User: How does a binder grip a surface where acidic and basic side chains lie among greasy ones, across helices and loops? The target is a Hyphomicrobiales transcriptional regulator with an XRE-family helix-turn-helix domain.

Target: MLQANQIRAARALLNWSQSELVEKTGLSLTTVRRMEDEKIGPERSSAGNVATVTKVLEEAGILFLEAGHAIEGGPGVRMVK

Starting nanobody: DVQLVESGGGLVQPGGSLRLSCAASGRSISDSTMGWFRQAPGKAREFVVAIFSGGLTVDAVSLEGRFTISRDNAKNTVYLQINSLRPEDTAVYYCASREYYYGGSALNPRNYDYWGQGTLVTVSS

Backbone model:
């Protein structure tokens, strides 16, 4: 499941503002802010909005990872737990 | 439903090449992430390569760039080009399509929704 901190981290790796994510996804700034909010997150967004954000970030070169999964790709960071 | 049928497997010599095909039917794959996975006897299914809907690809680093995915949207088909084959590449190769995008990894077979029955590649030792 996509998490708010993953969206913020992906934007940081791409050097994107929230406005750039808005432009690429076609979602509202309010929607992007809610998906990135730690207390709300993408879990409360529609499946369509989550899919749109996921696809946009993947097409820009983000490889999402599950916890504990082996990393393939370029430089990155991850939480210990 | 998407139905996927792999073909092109067979017996090859080390150092050889093969091209596998995965013909999709039932739905266009132009908007799907497509992946190739493989499973050697007694081992878990492992990631080989994937192609995102926009054409960006990701491959398993351990395979040293020997595996290349491509897609022909007009034929609704994806391909796997395998070069410099080694005995350890012996496996059943599976094509898969990803239809649900929850932020799960393209490397993880659990995130793929439709699978072919596989095609066997045997590299003689």
């Amino acid at each position: 499941m996509l998490q708010a901190n993953q969206i913020r981290a992906a934007r940081a790796l791409l050097n994107w503002s929230q406005s750039e994510l808005v432009e690429k996804t076609g979602l509202s700034l309010t929607t992007v802010r809610r998906m990135e909010d730690e207390k709300i997150g993408p879990e409360r967004s529609s499946a369509g909005n989550v899919a749109t954000v996921t696809k946009v970030l993947e097409e820009a070169g983000i490889l999402f990872l599950e916890a504990g999964h082996a990393i393939e790709g370029g430089p990155g960071v991850r939480m210990v737990k | 439903d998407v139905q996927l049928v792999e073909s092109g497997g067979g017996l090859v010599q080390p150092g050889g090449s093969l091209r596998l095909s995965c013909a999709a039917s039932g739905r266009s794959i132009s908007d799907s992430t497509m992946g190739w996975f493989r499973q050697a006897p007694g081992k878990a299914r492992e990631f080989v390569v994937a192609i995102f809907s926009g054409g960006l690809t990701v491959d398993a680093v351990s395979l040293e760039g020997r595996f290349t995915i491509s897609r022909d949207n007009a034929k609704n088909t994806v391909y796997l080009q395998i070069n410099s084959l080694r005995p350890e590449d012996t496996a059943v190769y599976y094509c898969a399509s990803r239809e649900y995008y929850y932020g799960g990894s393209a490397l993880n077979p659990r995130n793929y929704d439709y699978w072919g029955q596989g095609t066997l590649v045997t590299v003689s030792s």

Model: It has to cover nonpolar surface without stranding charged groups away from water or a partner. Every structure and binding effect here is computed, and none is measured. Numbering runs sequentially along each chain, not by an antibody scheme. Changes are always in the binder, and the residues they touch are the target's. Each round is compared with the parent sequence, the best design so far.

User: The first round makes D to G at position 31, L to G at 56, V to I at 58 and Y to F at 102. The backbones of D31 and Y102 hydrogen-bond to target K55 and L2 respectively. L56 grazes E58, E59 and G61, and V58 grazes L63. Is this likely to strengthen binding?

Model: No, it probably weakens it greatly. No reliable binding arrangement emerges. Two new glycines may loosen CDR1 and CDR2, but no single change can be blamed.

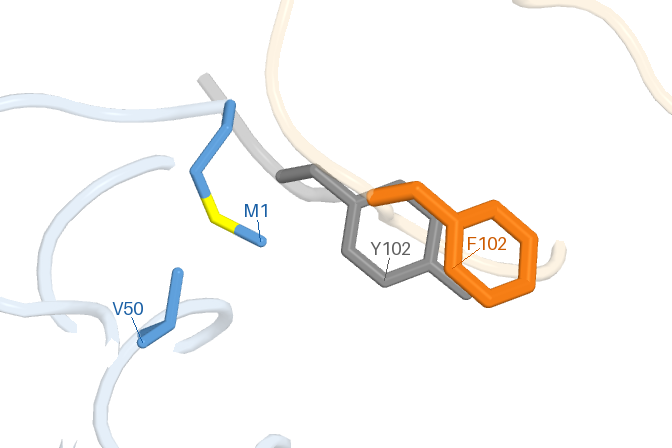
Y to F at position 102, overlaid on the parent's pose near target M1 and V50, with the old side chain gray, the new one orange and target residues blue. The close-ups each come from a single predicted structure, whose polar contacts are dashed; the description keeps to bonds found in a majority of the models.

User: Next come L to Y at position 56, Y to S at 101, S to I at 105 and N to K at 111. Besides L56's light contacts, Y101 rests on target A51, T54 and K55, S105 hydrogen-bonds to F64 and E66, and N111 to E66. What is the net effect?

Model: A large predicted loss in binding, with no dependable pose. Removing a packing ring and two polar side chains together may cost too much.

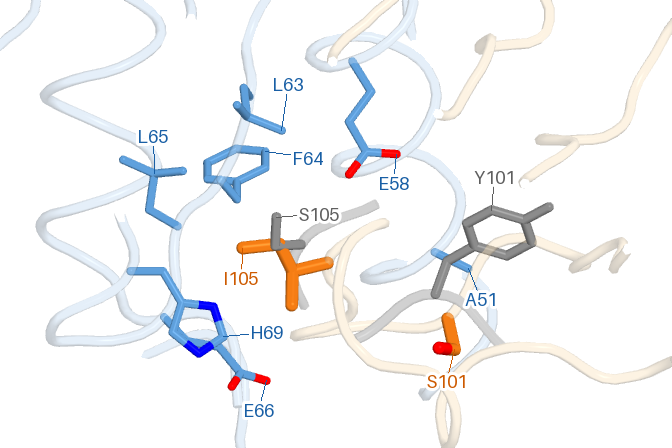
S to I at position 105 and Y to S at 101, with target A51, E58, F64 and E66.

User: How would engagement change with L to S at position 56, Y to W at 101, S to L at 105 and L to Y at 107? The first three start with the contacts just described, and L107 lies against target L63.

Model: It is predicted to weaken sharply, and the binder's placement becomes uncertain. Three larger CDR3 side chains may be hard to fit at once.

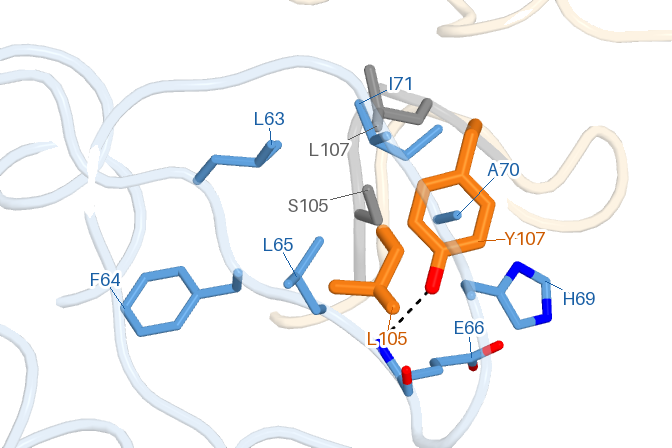
L to Y at position 107 and S to L at 105, with target L63 through E66.

User: How would you categorise L to Y at position 107 alone, replacing the leucine on target L63?

Model: Affinity-reducing in the prediction, though less severely. There is again no trustworthy pose. Perhaps the longer, rigid ring doesn't fit with the rest of this loop as it stands.

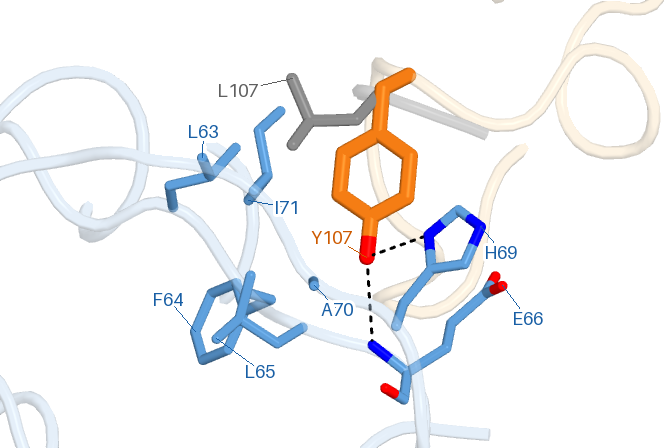
L to Y at position 107, with target L63, L65, H69 and I71.

User: Take Y to F at position 101, G to V at 104, S to Y at 105 and L to Y at 107. G104 only brushes target E58, F64 and E66, and the others start as before. Would that help or hurt?

Model: It is predicted to help, and all four changes enter the parent sequence. The binder shifts. F101 sits on target A51 and K55, V104 on L2 and F64, and Y105 on F64, L65 and E66. Y107 covers L65, H69 and I71 and hydrogen-bonds to the E66 backbone.

Elsewhere, binder T33 gains a hydrogen bond to E58, F47 meets I71 and F52 meets G61. The backbone bonds from binder S53 and G54 to E59 go, as does N111's bond to E66. Broader nonpolar packing plausibly outweighs those losses. Since Y107 alone did worse, its value seems to depend on its neighbours.

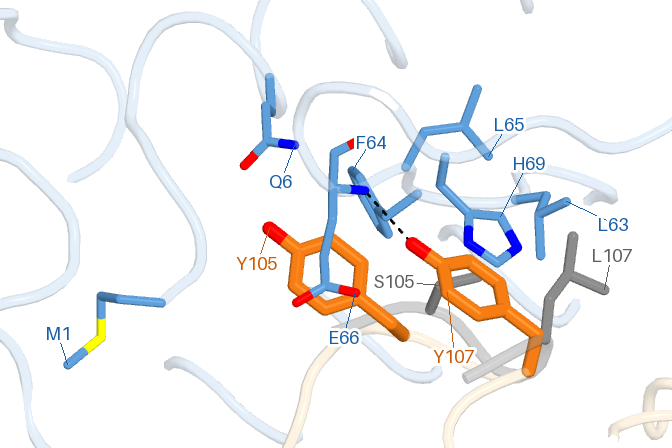
L to Y at position 107 and S to Y at 105, with target F64, L65, E66 and H69.

User: Binder D59, in CDR2, lies near target E72, another negative charge. Is D to H at position 59 likely to strengthen binding?

Model: Yes, likely, and it is carried forward. H59 and E72 form a hydrogen bond between their backbones, and binder Y107 now also leans on E66. As the new bond doesn't use the histidine ring, the benefit probably comes from relieving repulsion and letting the chains approach.

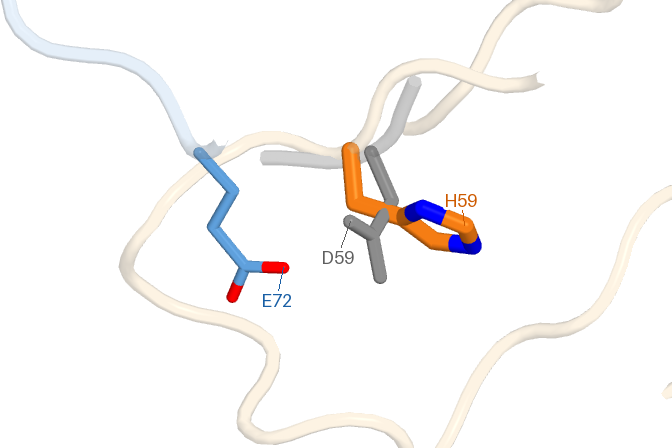
D to H at position 59, with target E72.

User: Binder Y107 contacts target L65, E66, H69 and I71, with hydrogen bonds to E66. What is the net effect of Y to V at position 107?

Model: A large computed loss, leaving no convincing pose. Valine is probably too short to span that loop, and it has no hydroxyl to offer.

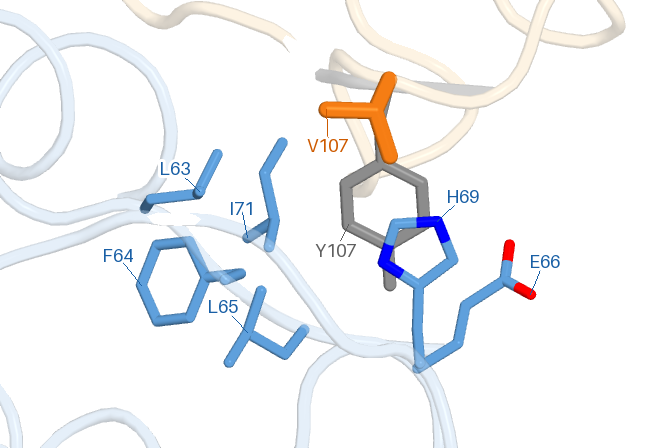
Y to V at position 107, with target L65, E66, H69 and I71.

User: Binder Y105 lies along target F64, L65 and E66. How would Y to S at position 105, restoring the original residue, change engagement?

Model: It is expected to weaken it greatly, and the complex is no longer well defined. Serine made hydrogen bonds in the starting pose, but the shifted arrangement seems to rely on the ring's broad surface.

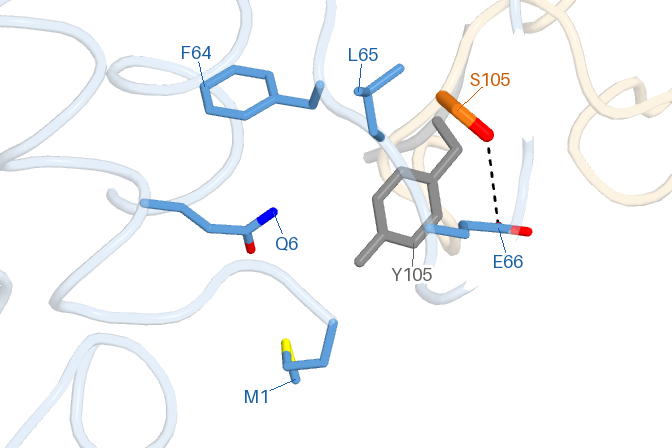
Y to S at position 105, with target F64, L65 and E66.

User: Binder R98 rests against target E58 and forms a salt bridge with it. Which category fits R to K at position 98?

Model: Strongly affinity-reducing, by prediction, with no secure placement. Lysine keeps the charge, so arginine's reach and its flat group of hydrogen-bond donors probably matter too.

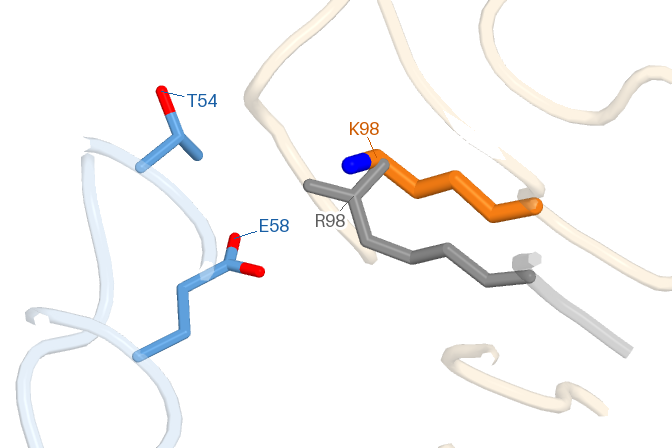
R to K at position 98, with target T54 and E58.

User: Now F to G at position 52, F to Y at 101, V to G at 104 and Y to T at 105. F52 touches target E58 and G61; F101 touches A51, K55 and E58; V104 touches L2 and F64; and Y105 touches F64 through E66. Help or hurt?

Model: Hurt, badly, according to the prediction, which settles on no pose. Three packing side chains shrink or vanish, a plausible cause, though their separate costs are unknown.

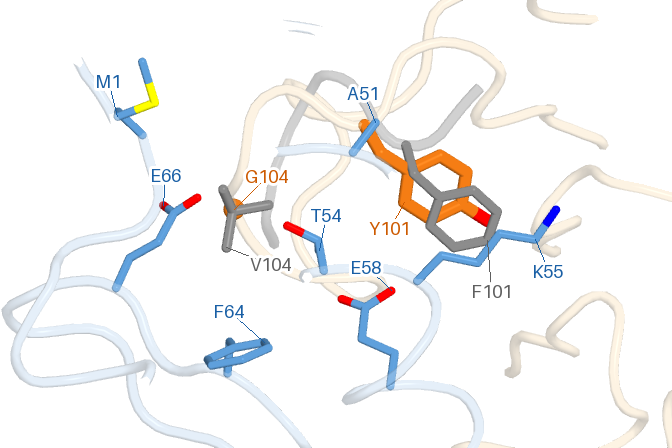
F to Y at position 101 and V to G at 104, with target A51, K55, E58 and F64.

User: Binder L56 now just skims target A60 and G61. Is L to F at position 56 likely to strengthen binding?

Model: Yes, likely, and F56 joins the parent sequence. Its ring settles onto A60 and G61, while binder F101 picks up T54. Alanine and glycine leave the backbone exposed, which may suit a flat ring better than a branched leucine.

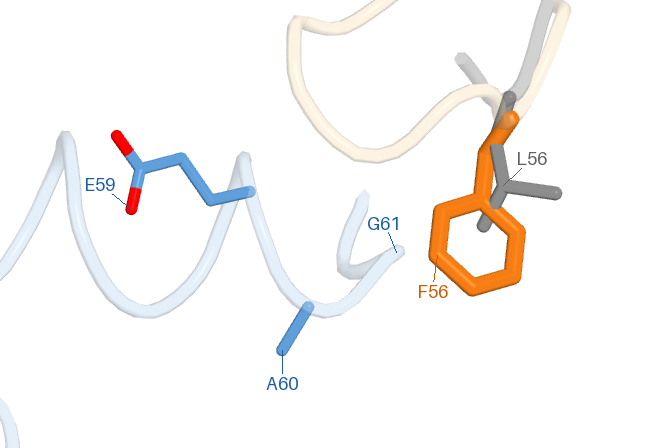
L to F at position 56, with target E59, A60 and G61.

User: What is the net effect of R to T at position 98, where the arginine pairs with target E58?

Model: A large predicted loss, without a credible pose. Threonine is short and uncharged, so it cannot make the salt bridge. With the lysine result, this suggests a need for arginine itself.

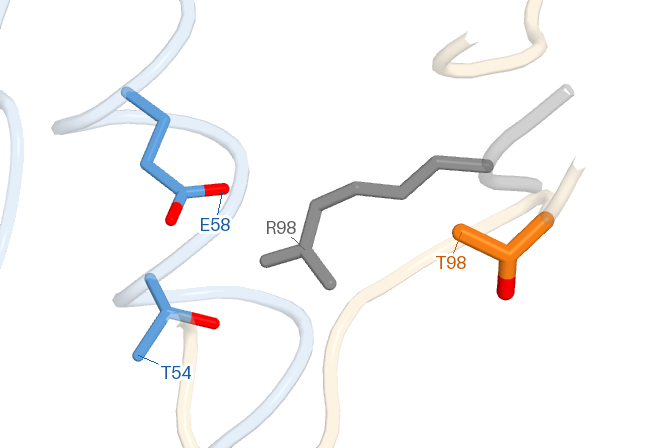
R to T at position 98, with target T54 and E58.

User: Consider R to F at position 98, F to G at 101, Y to D at 102 and Y to H at 105. R98 pairs with target E58; F101 covers A51, T54, K55 and E58; Y102 now lies on A47 and A51; and Y105 lies on F64 through E66. How would engagement change?

Model: It is modelled as far weaker, with no reliable docking. Losing the arginine might suffice, but three altered rings confound that reading.

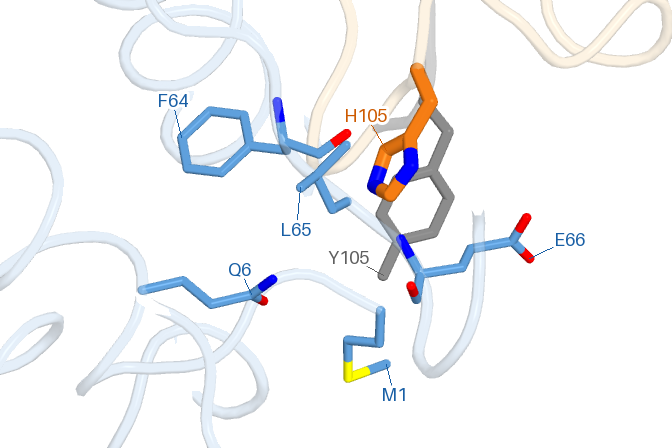
Y to H at position 105, overlaid on the parent's pose, with target F64, L65 and E66.

User: How would you categorise F to Y at position 101 alone, where the ring covers target A51, T54, K55 and E58?

Model: Affinity-neutral in the prediction, so the parent sequence keeps F101. Tyrosine holds on to A51, K55 and E58 but not T54, and binder R98 adds packing against E58. The shared ring seems to do the work, with little gained from the hydroxyl.

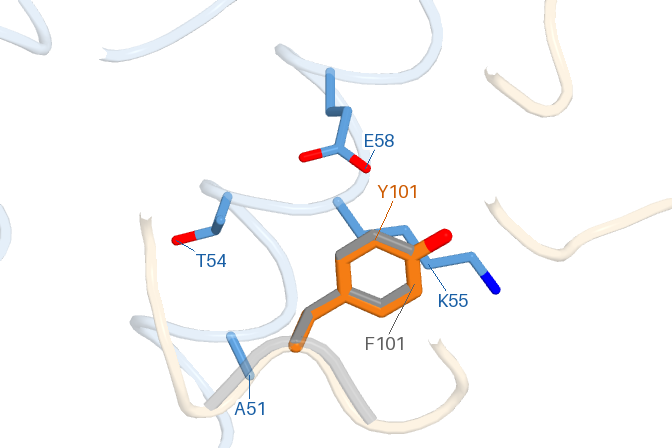
F to Y at position 101, with target A51, T54, K55 and E58.

User: Binder Y102 lies on target A47 and A51. Would Y to K at position 102 help or hurt?

Model: It is predicted to hurt a great deal. K102 finds no lasting contact. Binder T33 loses its bond to E58 and F52 leaves G61. Binder D31 moves away from E59, and both it and S53 bond to K55, without making up the loss. The alanine patch probably suits a ring, while offering a charged amine no partner.

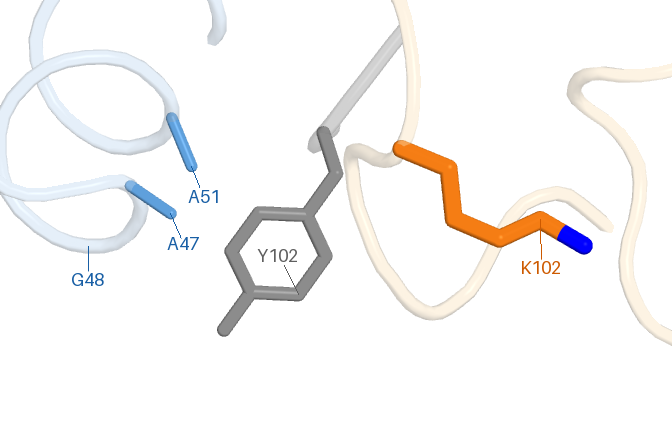
Y to K at position 102, with target A47, G48 and A51.

User: Next are D to N at position 31, G to D at 54, Y to D at 100 and V to F at 104. D31 sits near the like charge of target E59, G54 grazes E59, Y100 grazes A51, and V104 presses on L2 and F64. Is this likely to strengthen binding?

Model: No, it probably weakens it greatly, and no clear pose remains. One acid near E59 goes, but another may take its place at 54, and phenylalanine may crowd the valine's space. Neither explanation is tested alone.

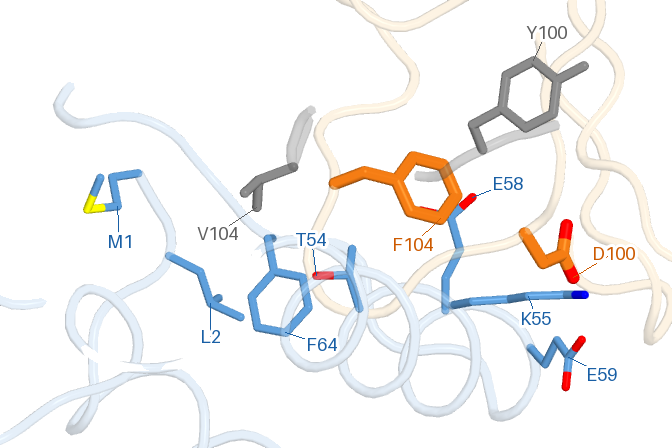
V to F at position 104 and Y to D at 100, overlaid on the parent's pose, with target L2, K55, E59 and F64.

User: Take F to H at position 52, Y to N at 102, Y to W at 105 and Y to E at 107. F52 touches target E58 and G61, Y102 the two alanines, and Y105 F64 through E66. Y107 spans L63, L65, E66, H69 and I71 and bonds to E66. What is the net effect?

Model: A large predicted loss, with the placement unresolved. Four packing rings are replaced, and a glutamate at 107 might also repel target E66.

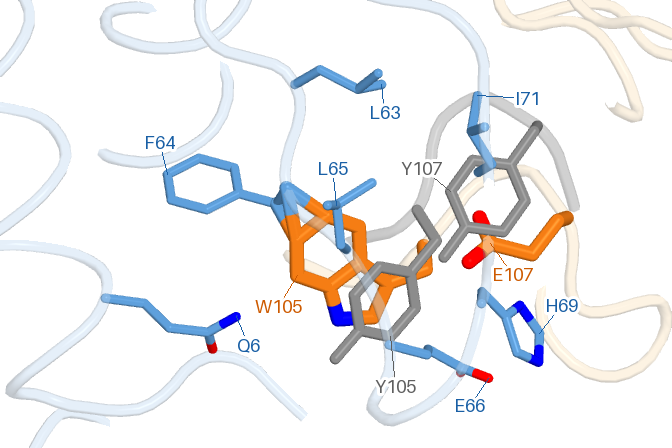
Y to E at position 107 and Y to W at 105, with target F64, L65, E66 and I71.

User: How would F to M at position 101 change engagement, given the ring's contacts with target A51, T54, K55 and E58?

Model: It is predicted to weaken it sharply. M101 keeps no stable contact. Binder Y100 instead meets T54 and K55 and hydrogen-bonds to E58, while binder T33 loses E58, F52 loses G61 and D31 moves away from E59. Being nonpolar is apparently not enough here, and a rigid, flat ring may hold the loop in register.

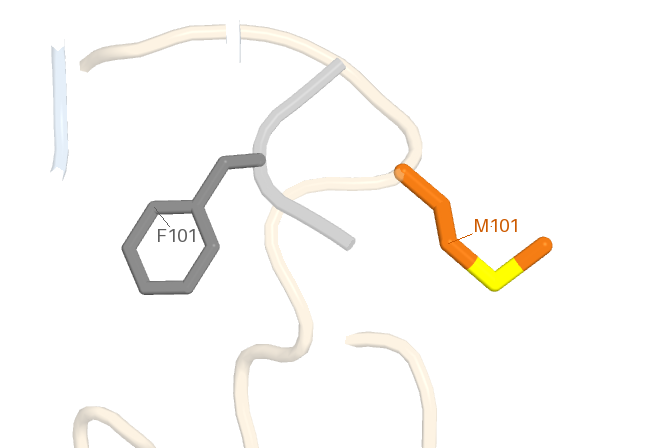
F to M at position 101, with the old binder overlaid on the new pose and no target residue close enough to draw.

User: Which design comes out best, and what does this target want?

Model: The best has F56, H59, F101, V104, Y105 and Y107. It is predicted to bind far better than the start, with a confidently modelled interface.

Final nanobody: DVQLVESGGGLVQPGGSLRLSCAASGRSISDSTMGWFRQAPGKAREFVVAIFSGGFTVHAVSLEGRFTISRDNAKNTVYLQINSLRPEDTAVYYCASREYFYGVYAYNPRNYDYWGQGTLVTVSS

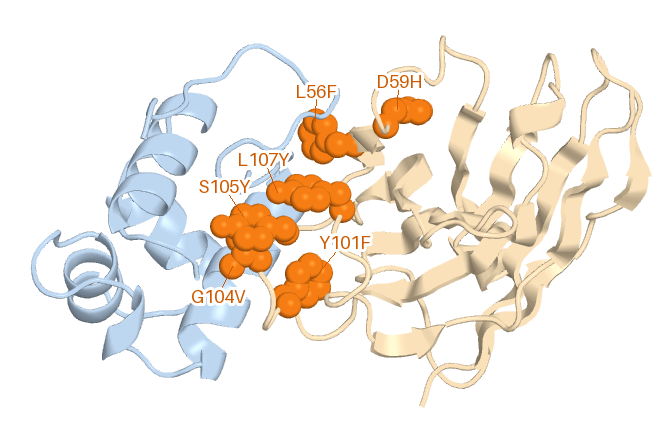
The whole final complex, with the target pale blue, the binder pale orange and side chains that differ from the start as orange spheres.

The predictions favor broad aromatic packing around a salt bridge from binder R98 to target E58. On the helical surface from A47 to E58, they favor F or Y at binder position 101 and Y at 102. Along the target loop from L63 to I71, they favor tyrosines at 105 and 107, alongside V104 on L2 and F64, although valine's own contribution is never isolated. In CDR2, they favor F56 over target A60 and G61, and histidine rather than an acid at 59, facing E72.

They argue against shrinking the tyrosines at 105 and 107, putting flexible chains in place of the rings at 101 and 102, or replacing R98, even with lysine. They also caution against judging a residue out of context: Y107 is unfavorable alone in the starting loop, yet central to the modelled interface once its neighbours change with it.